A tyrosine, with its flat ring and hydrogen-bonding hydroxyl, stands out among the leucines and polar side chains on the helices of FlgN, a flagellar protein from Pseudomonadaceae and our target here.

The target sequence is: MHPLHPHFQQAEQDCQSYLALLDQERDALTGQDIGNLEQILDAKRPYAEQLIRHDQQIKSYCQQNQLQLGELADHIKAQQDPALSAAYQAFITALSACQQANDRNARLVRHSQHATRSLLDLLRNQGEPSAGVYDQLGNASRSGQTRDLTKA

We begin with this 92-residue minibinder: MSEEEIFDSLEKFGQAILKSFDEETRKKLEKEIDEIIKKREKKVKEEKPKKSSSELYKGEKEIKIIKLDALFEVVLKNAPKDISRKFLLFNN

All structures and effects on binding described here are computed, and none has been measured in a laboratory. Each round makes replacements in the incumbent, the best binder so far.

Round 1 changes Glu73 to Leu in helix 3 and Phe90 to Arg in a loop. The starting binder has no reliable placement on the target, so neither old residue has assignable contacts. Predicted affinity stays about the same. The variant cannot be placed either, and the incumbent stands.

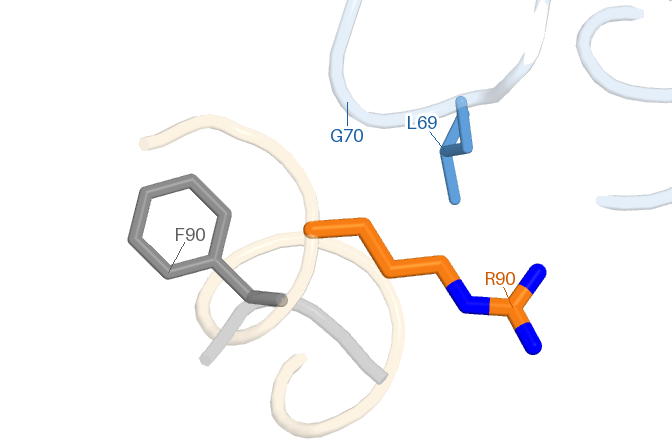
Phe90 to Arg near target Leu69 and Gly70, with the old binder laid onto the new pose, the old side chain gray, the new one orange and target residues blue. The close-ups each come from a single predicted structure, whose polar contacts are dashed; the text counts only contacts that most of the models share.

Round 2 changes Lys12 to His in helix 1 and Glu62 to Gly in helix 3, again without known partners. Relative to the incumbent, modelled binding deteriorates, and the pair is dropped. No contacts are available to explain this, although glycine may destabilize the helix.

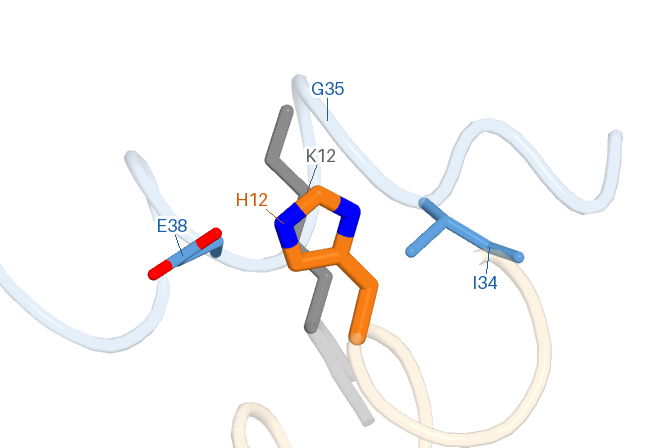
Lys12 to His near target Ile34, Gly35 and Glu38.

Round 3 changes Phe7 to Trp in helix 1 and Asp69 to Trp in helix 3, whose contacts are likewise undefined. With these installed, the design is expected to be an inferior binder and is set aside. Its position remains uncertain, leaving the cause unknown.

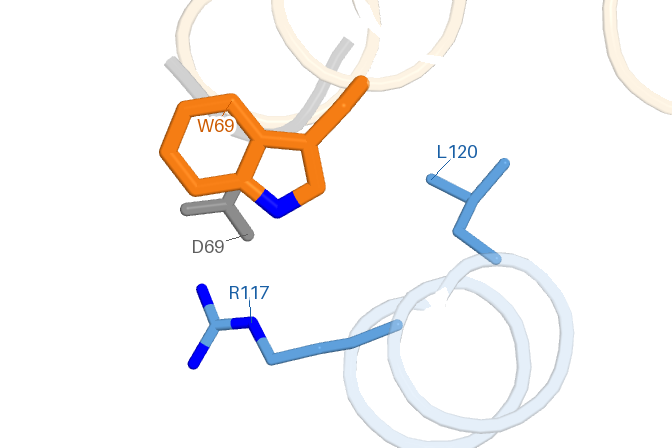
Asp69 to Trp near target Arg117 and Leu120.

Round 4 changes Pro80 to Asn, at a loop position with no established partner. Computed recognition of the target is about equal to that of the incumbent, which stays. Exchanging a rigid ring for an amide produces no settled binding mode.

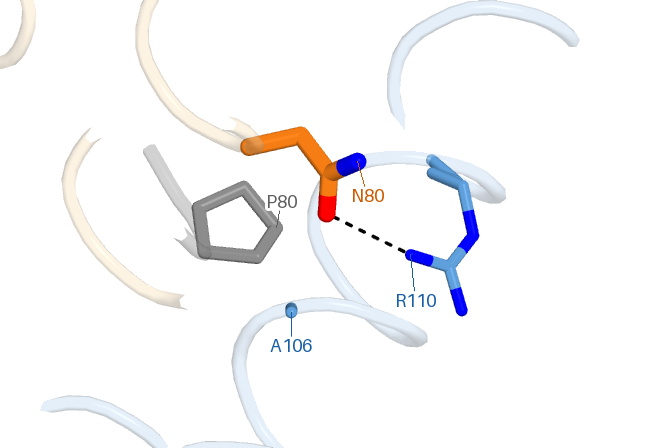
Pro80 to Asn near target Ala106 and Arg110.

Round 5 changes Ala16 to Ile in helix 1, where the alanine's neighbours on the target are unknown. The replacement is predicted to benefit binding and is carried forward. The binder now takes a definite position, with Ile16 against target Ile34, Leu37 and Glu38. The larger hydrocarbon probably anchors helix 1 on a hydrophobic patch that a methyl group cannot cover.

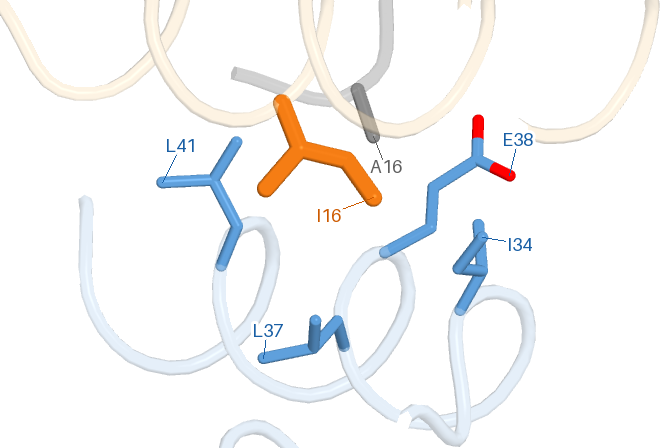
Ala16 to Ile with target Ile34, Leu37, Glu38 and Leu41.

Round 6 changes Ile65 to Trp and Asp69 to Gln, both in helix 3. Ile65 rests on target Leu123 and Arg124, and Asp69 on target Leu120. Predicted affinity falls sharply, and the incumbent remains. The variant loses its defined placement. Tryptophan may be too bulky here, but its effect cannot be separated from the loss of the aspartate's charge.

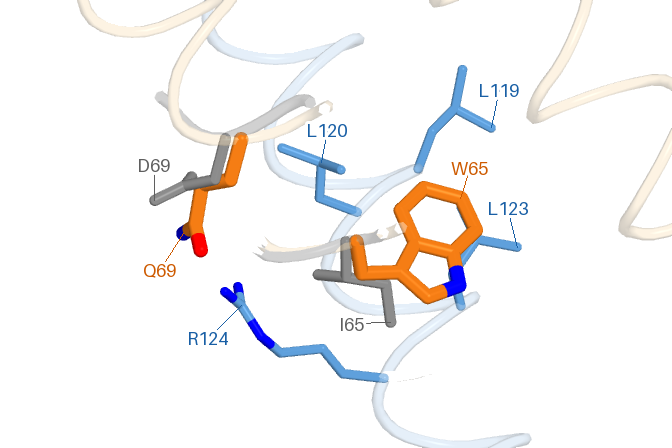
Ile65 to Trp and Asp69 to Gln, laid onto the earlier pose, with target Leu119, Leu120, Leu123 and Arg124.

Round 7 changes Ala79 to Phe and Pro80 to Asn in the loop after helix 3. The alanine only grazes target Val109, while the proline lies against target Arg110. Modelled binding improves, and both replacements join the incumbent. Phe79 contacts target Glu25, Leu41 and Val109, and Asn80 hydrogen-bonds to target Lys44 and Asn102. Farther along, the backbone of binder Phe90 gains a hydrogen bond to target Gln99. The ring plausibly fills space that alanine leaves empty. Since Asn80 alone makes little difference in round 4, any benefit from it seems to require Ile16, Phe79 or both.

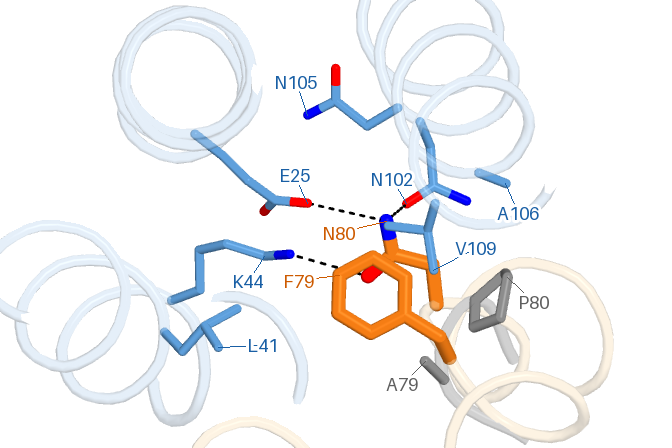
Ala79 to Phe and Pro80 to Asn with target Glu25, Leu41, Lys44, Asn102 and Val109, the old binder laid onto the new pose.

Round 8 changes Phe79 to Gln and Leu88 to Phe, both loop residues. Phe79 has the contacts just described, while Leu88 touches target Asp55 and Lys59 and hydrogen-bonds to that aspartate through its backbone. The variant is expected to be a roughly equivalent binder and is not adopted. In a shifted pose, Gln79 hydrogen-bonds to the backbone of target Ala106, and Phe88 meets target Cys98, Gln99 and Asn102. Gains and losses apparently cancel.

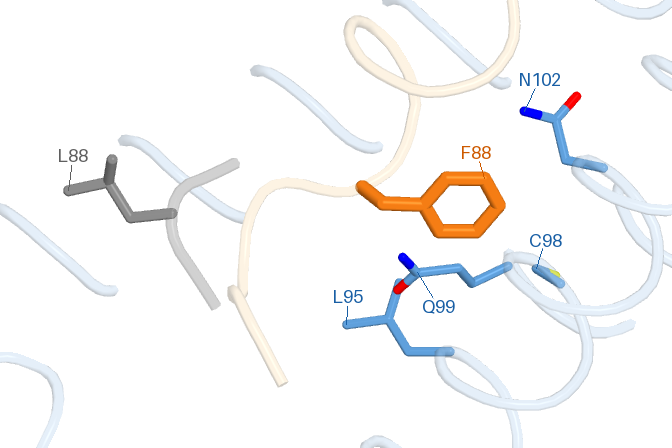
Leu88 to Phe with target Leu95, Cys98, Gln99 and Asn102, the old binder laid onto the new pose.

Round 9 changes Lys86 to Leu and Phe90 to Arg in the same loop region. Lys86 touches target Ile52, and Phe90 lies on target Leu95 and Gln99. Computed recognition improves, making this the incumbent. Leu86 covers target Ile52 and Asp55, and binder Asp82 gains a hydrogen bond to the target's Tyr18. Yet Arg90 sits near the like charge of target Lys59, and binder Phe87 loses some packing. Leucine's better match to an isoleucine may outweigh these costs, though neither replacement is tested alone.

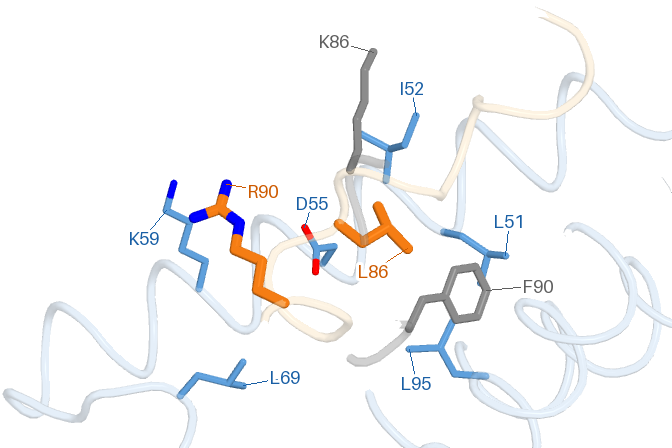
Lys86 to Leu and Phe90 to Arg with target Ile52, Asp55, Lys59 and Leu95, the old binder laid onto the new pose.

Round 10 changes Leu76 to Tyr in helix 3 and Phe79 to His in the loop. Leu76 contacts target Val109 and Gln113, and Phe79 still spans target Glu25, Leu41 and Val109. The pair is predicted to be detrimental and is discarded. Tyr76 adds target Ser112, but His79 reaches only target Ala106 and Val109. Losing the phenyl ring's packing may matter, here without the compensation suggested in round 8, or the tyrosine may fit poorly.

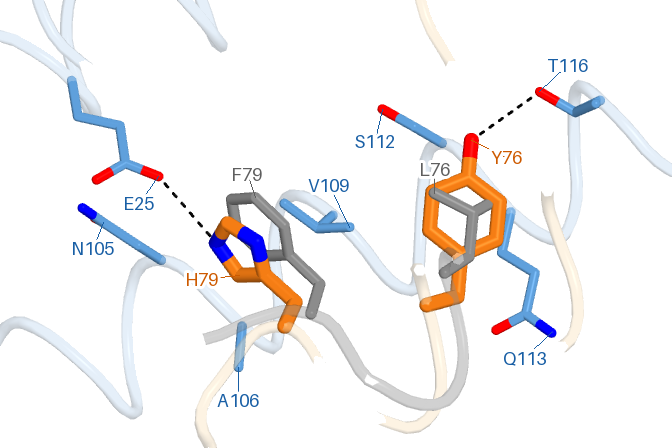
Leu76 to Tyr and Phe79 to His with target Glu25, Ala106, Val109, Ser112 and Gln113.

Round 11 changes Ile65 to Leu and Asn80 to Pro. Ile65 lies against target Leu120, Leu123 and Arg124, while Asn80 hydrogen-bonds to target Lys44 and Asn102. Predicted affinity goes down, so the incumbent is retained. Leu65 no longer reaches target Leu123, and Pro80 touches target Asn102 and Ala106 without hydrogen bonds. Proline's inability to donate such bonds is a likely contributor, though the salt bridge from binder Glu73 to target Arg117 also disappears.

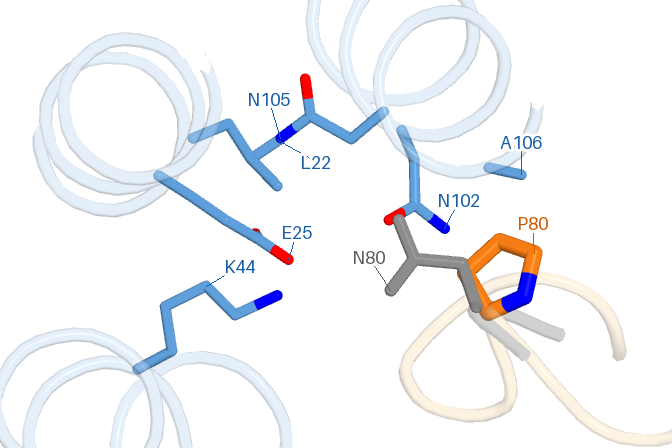
Asn80 to Pro with target Lys44, Asn102, Asn105 and Ala106.

Round 12 changes Lys48 to Ile, in a loop position without steady target contact, and Phe72 to Trp, where helix 3 touches target Thr116. Modelled binding improves greatly, and both are kept. Ile48 still has no lasting partner, whereas Trp72 settles on target Val109 and Gln113. The binder shifts, so that its Glu3 forms a salt bridge with target Arg124 and its Ile6 meets target Leu120, while its Phe7 and Lys61 release target Leu123. The broad indole probably encourages a better seating of the helices, although an indirect contribution from Ile48 cannot be excluded.

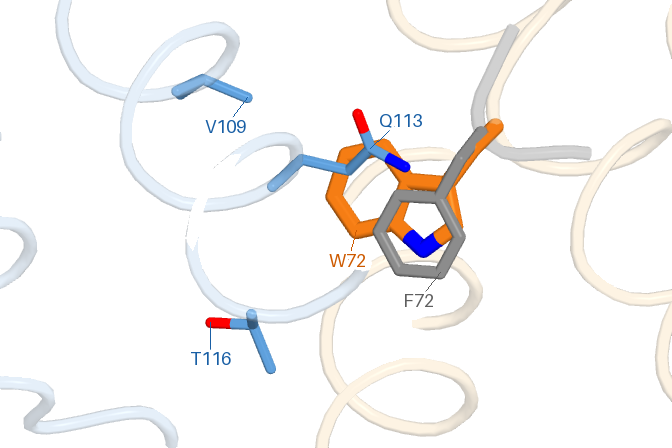
Phe72 to Trp with target Val109, Gln113 and Thr116.

Round 13 changes Leu10 to Val in helix 1 and Phe87 to Arg in the loop. Leu10 contacts target Gln113, Thr116 and Arg117. Phe87 lies against target Lys59, Cys62 and Leu69, with a backbone hydrogen bond to target Asp55. The result is expected to be a far inferior binder and is rejected. Val10 retains only target Thr116, Arg87 merely brushes target Asp55 and Leu69, and the pose moves, undoing the new contacts of binder Glu3 and Ile6. Valine is probably too short, and arginine ill suited to a nonpolar patch beside a lysine.

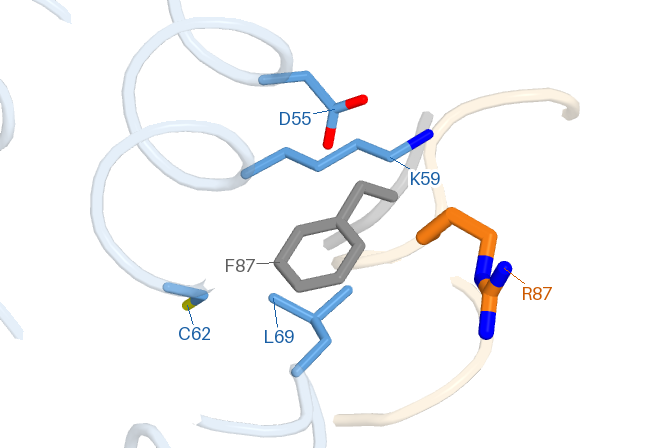
Phe87 to Arg with target Asp55, Lys59, Cys62 and Leu69.

Round 14 changes Ile16 to Glu and Asp69 to Glu. Ile16 rests on target Ile34 and Glu38, and Asp69 now forms a salt bridge with target Arg117. Computed recognition is much poorer than in the incumbent, which stays. The binder shifts, with Glu16 close to target Glu38, and Glu69 pairing with target Arg124 but also approaching target Asp121. Repulsion between carboxylates and loss of the hydrophobic anchor are both plausible causes.

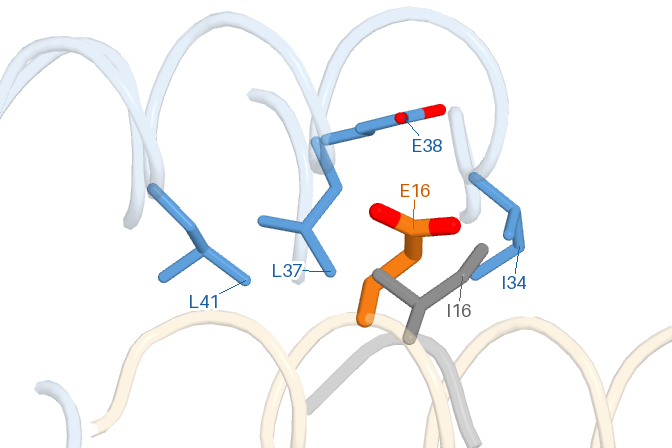
Ile16 to Glu with target Ile34, Leu37, Glu38 and Leu41.

Round 15 changes Leu86 to Ala and Phe87 to Met. Leu86 covers target Ile52 and Asp55, and Phe87 occupies the patch around target Cys62. These replacements are predicted to harm binding and are not kept. Ala86 holds only target Ile52, while Met87 moves to target Tyr18, Leu95, Cys98 and Gln99, and the loop's backbone hydrogen bonds to target Asp55 are lost. The original side chains may together hold the loop in register.

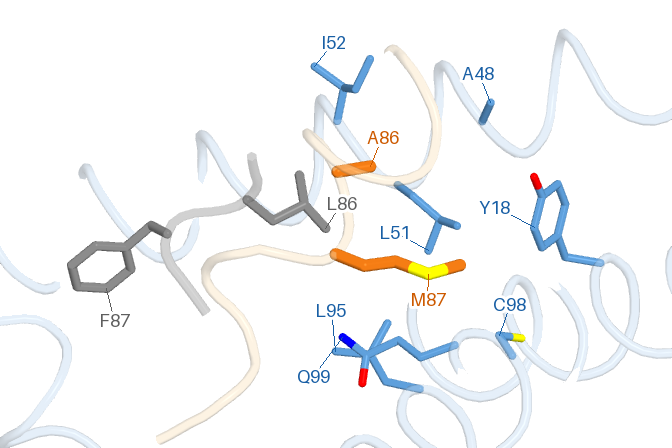
Leu86 to Ala and Phe87 to Met with target Tyr18, Ile52, Leu95, Cys98 and Gln99, the old binder laid onto the new pose.

The best design is therefore the incumbent from round 12, carrying Ile16, Ile48, Trp72, Phe79, Asn80, Leu86 and Arg90. It is predicted to bind far better than the starting design, through a confidently modelled interface.

Its sequence is: MSEEEIFDSLEKFGQIILKSFDEETRKKLEKEIDEIIKKREKKVKEEIPKKSSSELYKGEKEIKIIKLDALWEVVLKNFNKDISRLFLLRNN

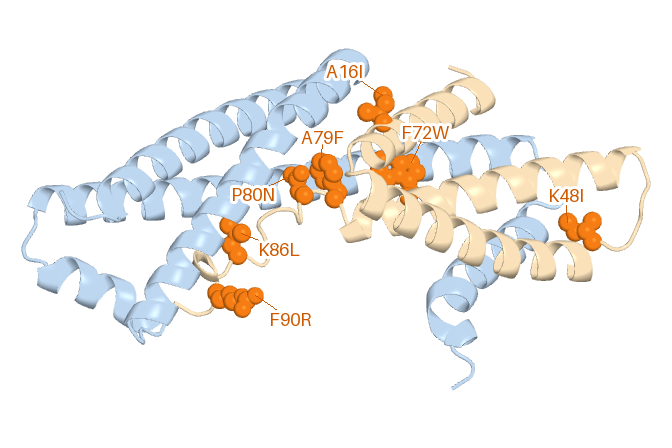
The final complex, with the target pale blue, the binder pale orange and side chains that differ from the start as orange spheres.

Against FlgN, the predictions favor two helices and a long loop that combine hydrophobic packing with well-placed polar groups. The clearest case is isoleucine at binder position 16, against target Ile34. Evidence from paired replacements supports leucine at 10, isoleucine at 65, and Trp72, Leu76 and Phe79 clustered around target Val109. In the loop, it supports an amide at 80 for target Lys44 and Asn102, leucine at 86 for target Ile52, and phenylalanine at 87 for the patch around target Cys62. Acidic binder residues at 3, 62 and 69 complement target Arg124 and Arg117. Binder Ile48 and Arg90 have no demonstrated merit of their own.

The predictions disfavor variants that bring carboxylates close to target Glu38 and Asp121, shorten the binder's leucines at 10 and 86, or place tryptophan at 65, proline at 80 or arginine at 87.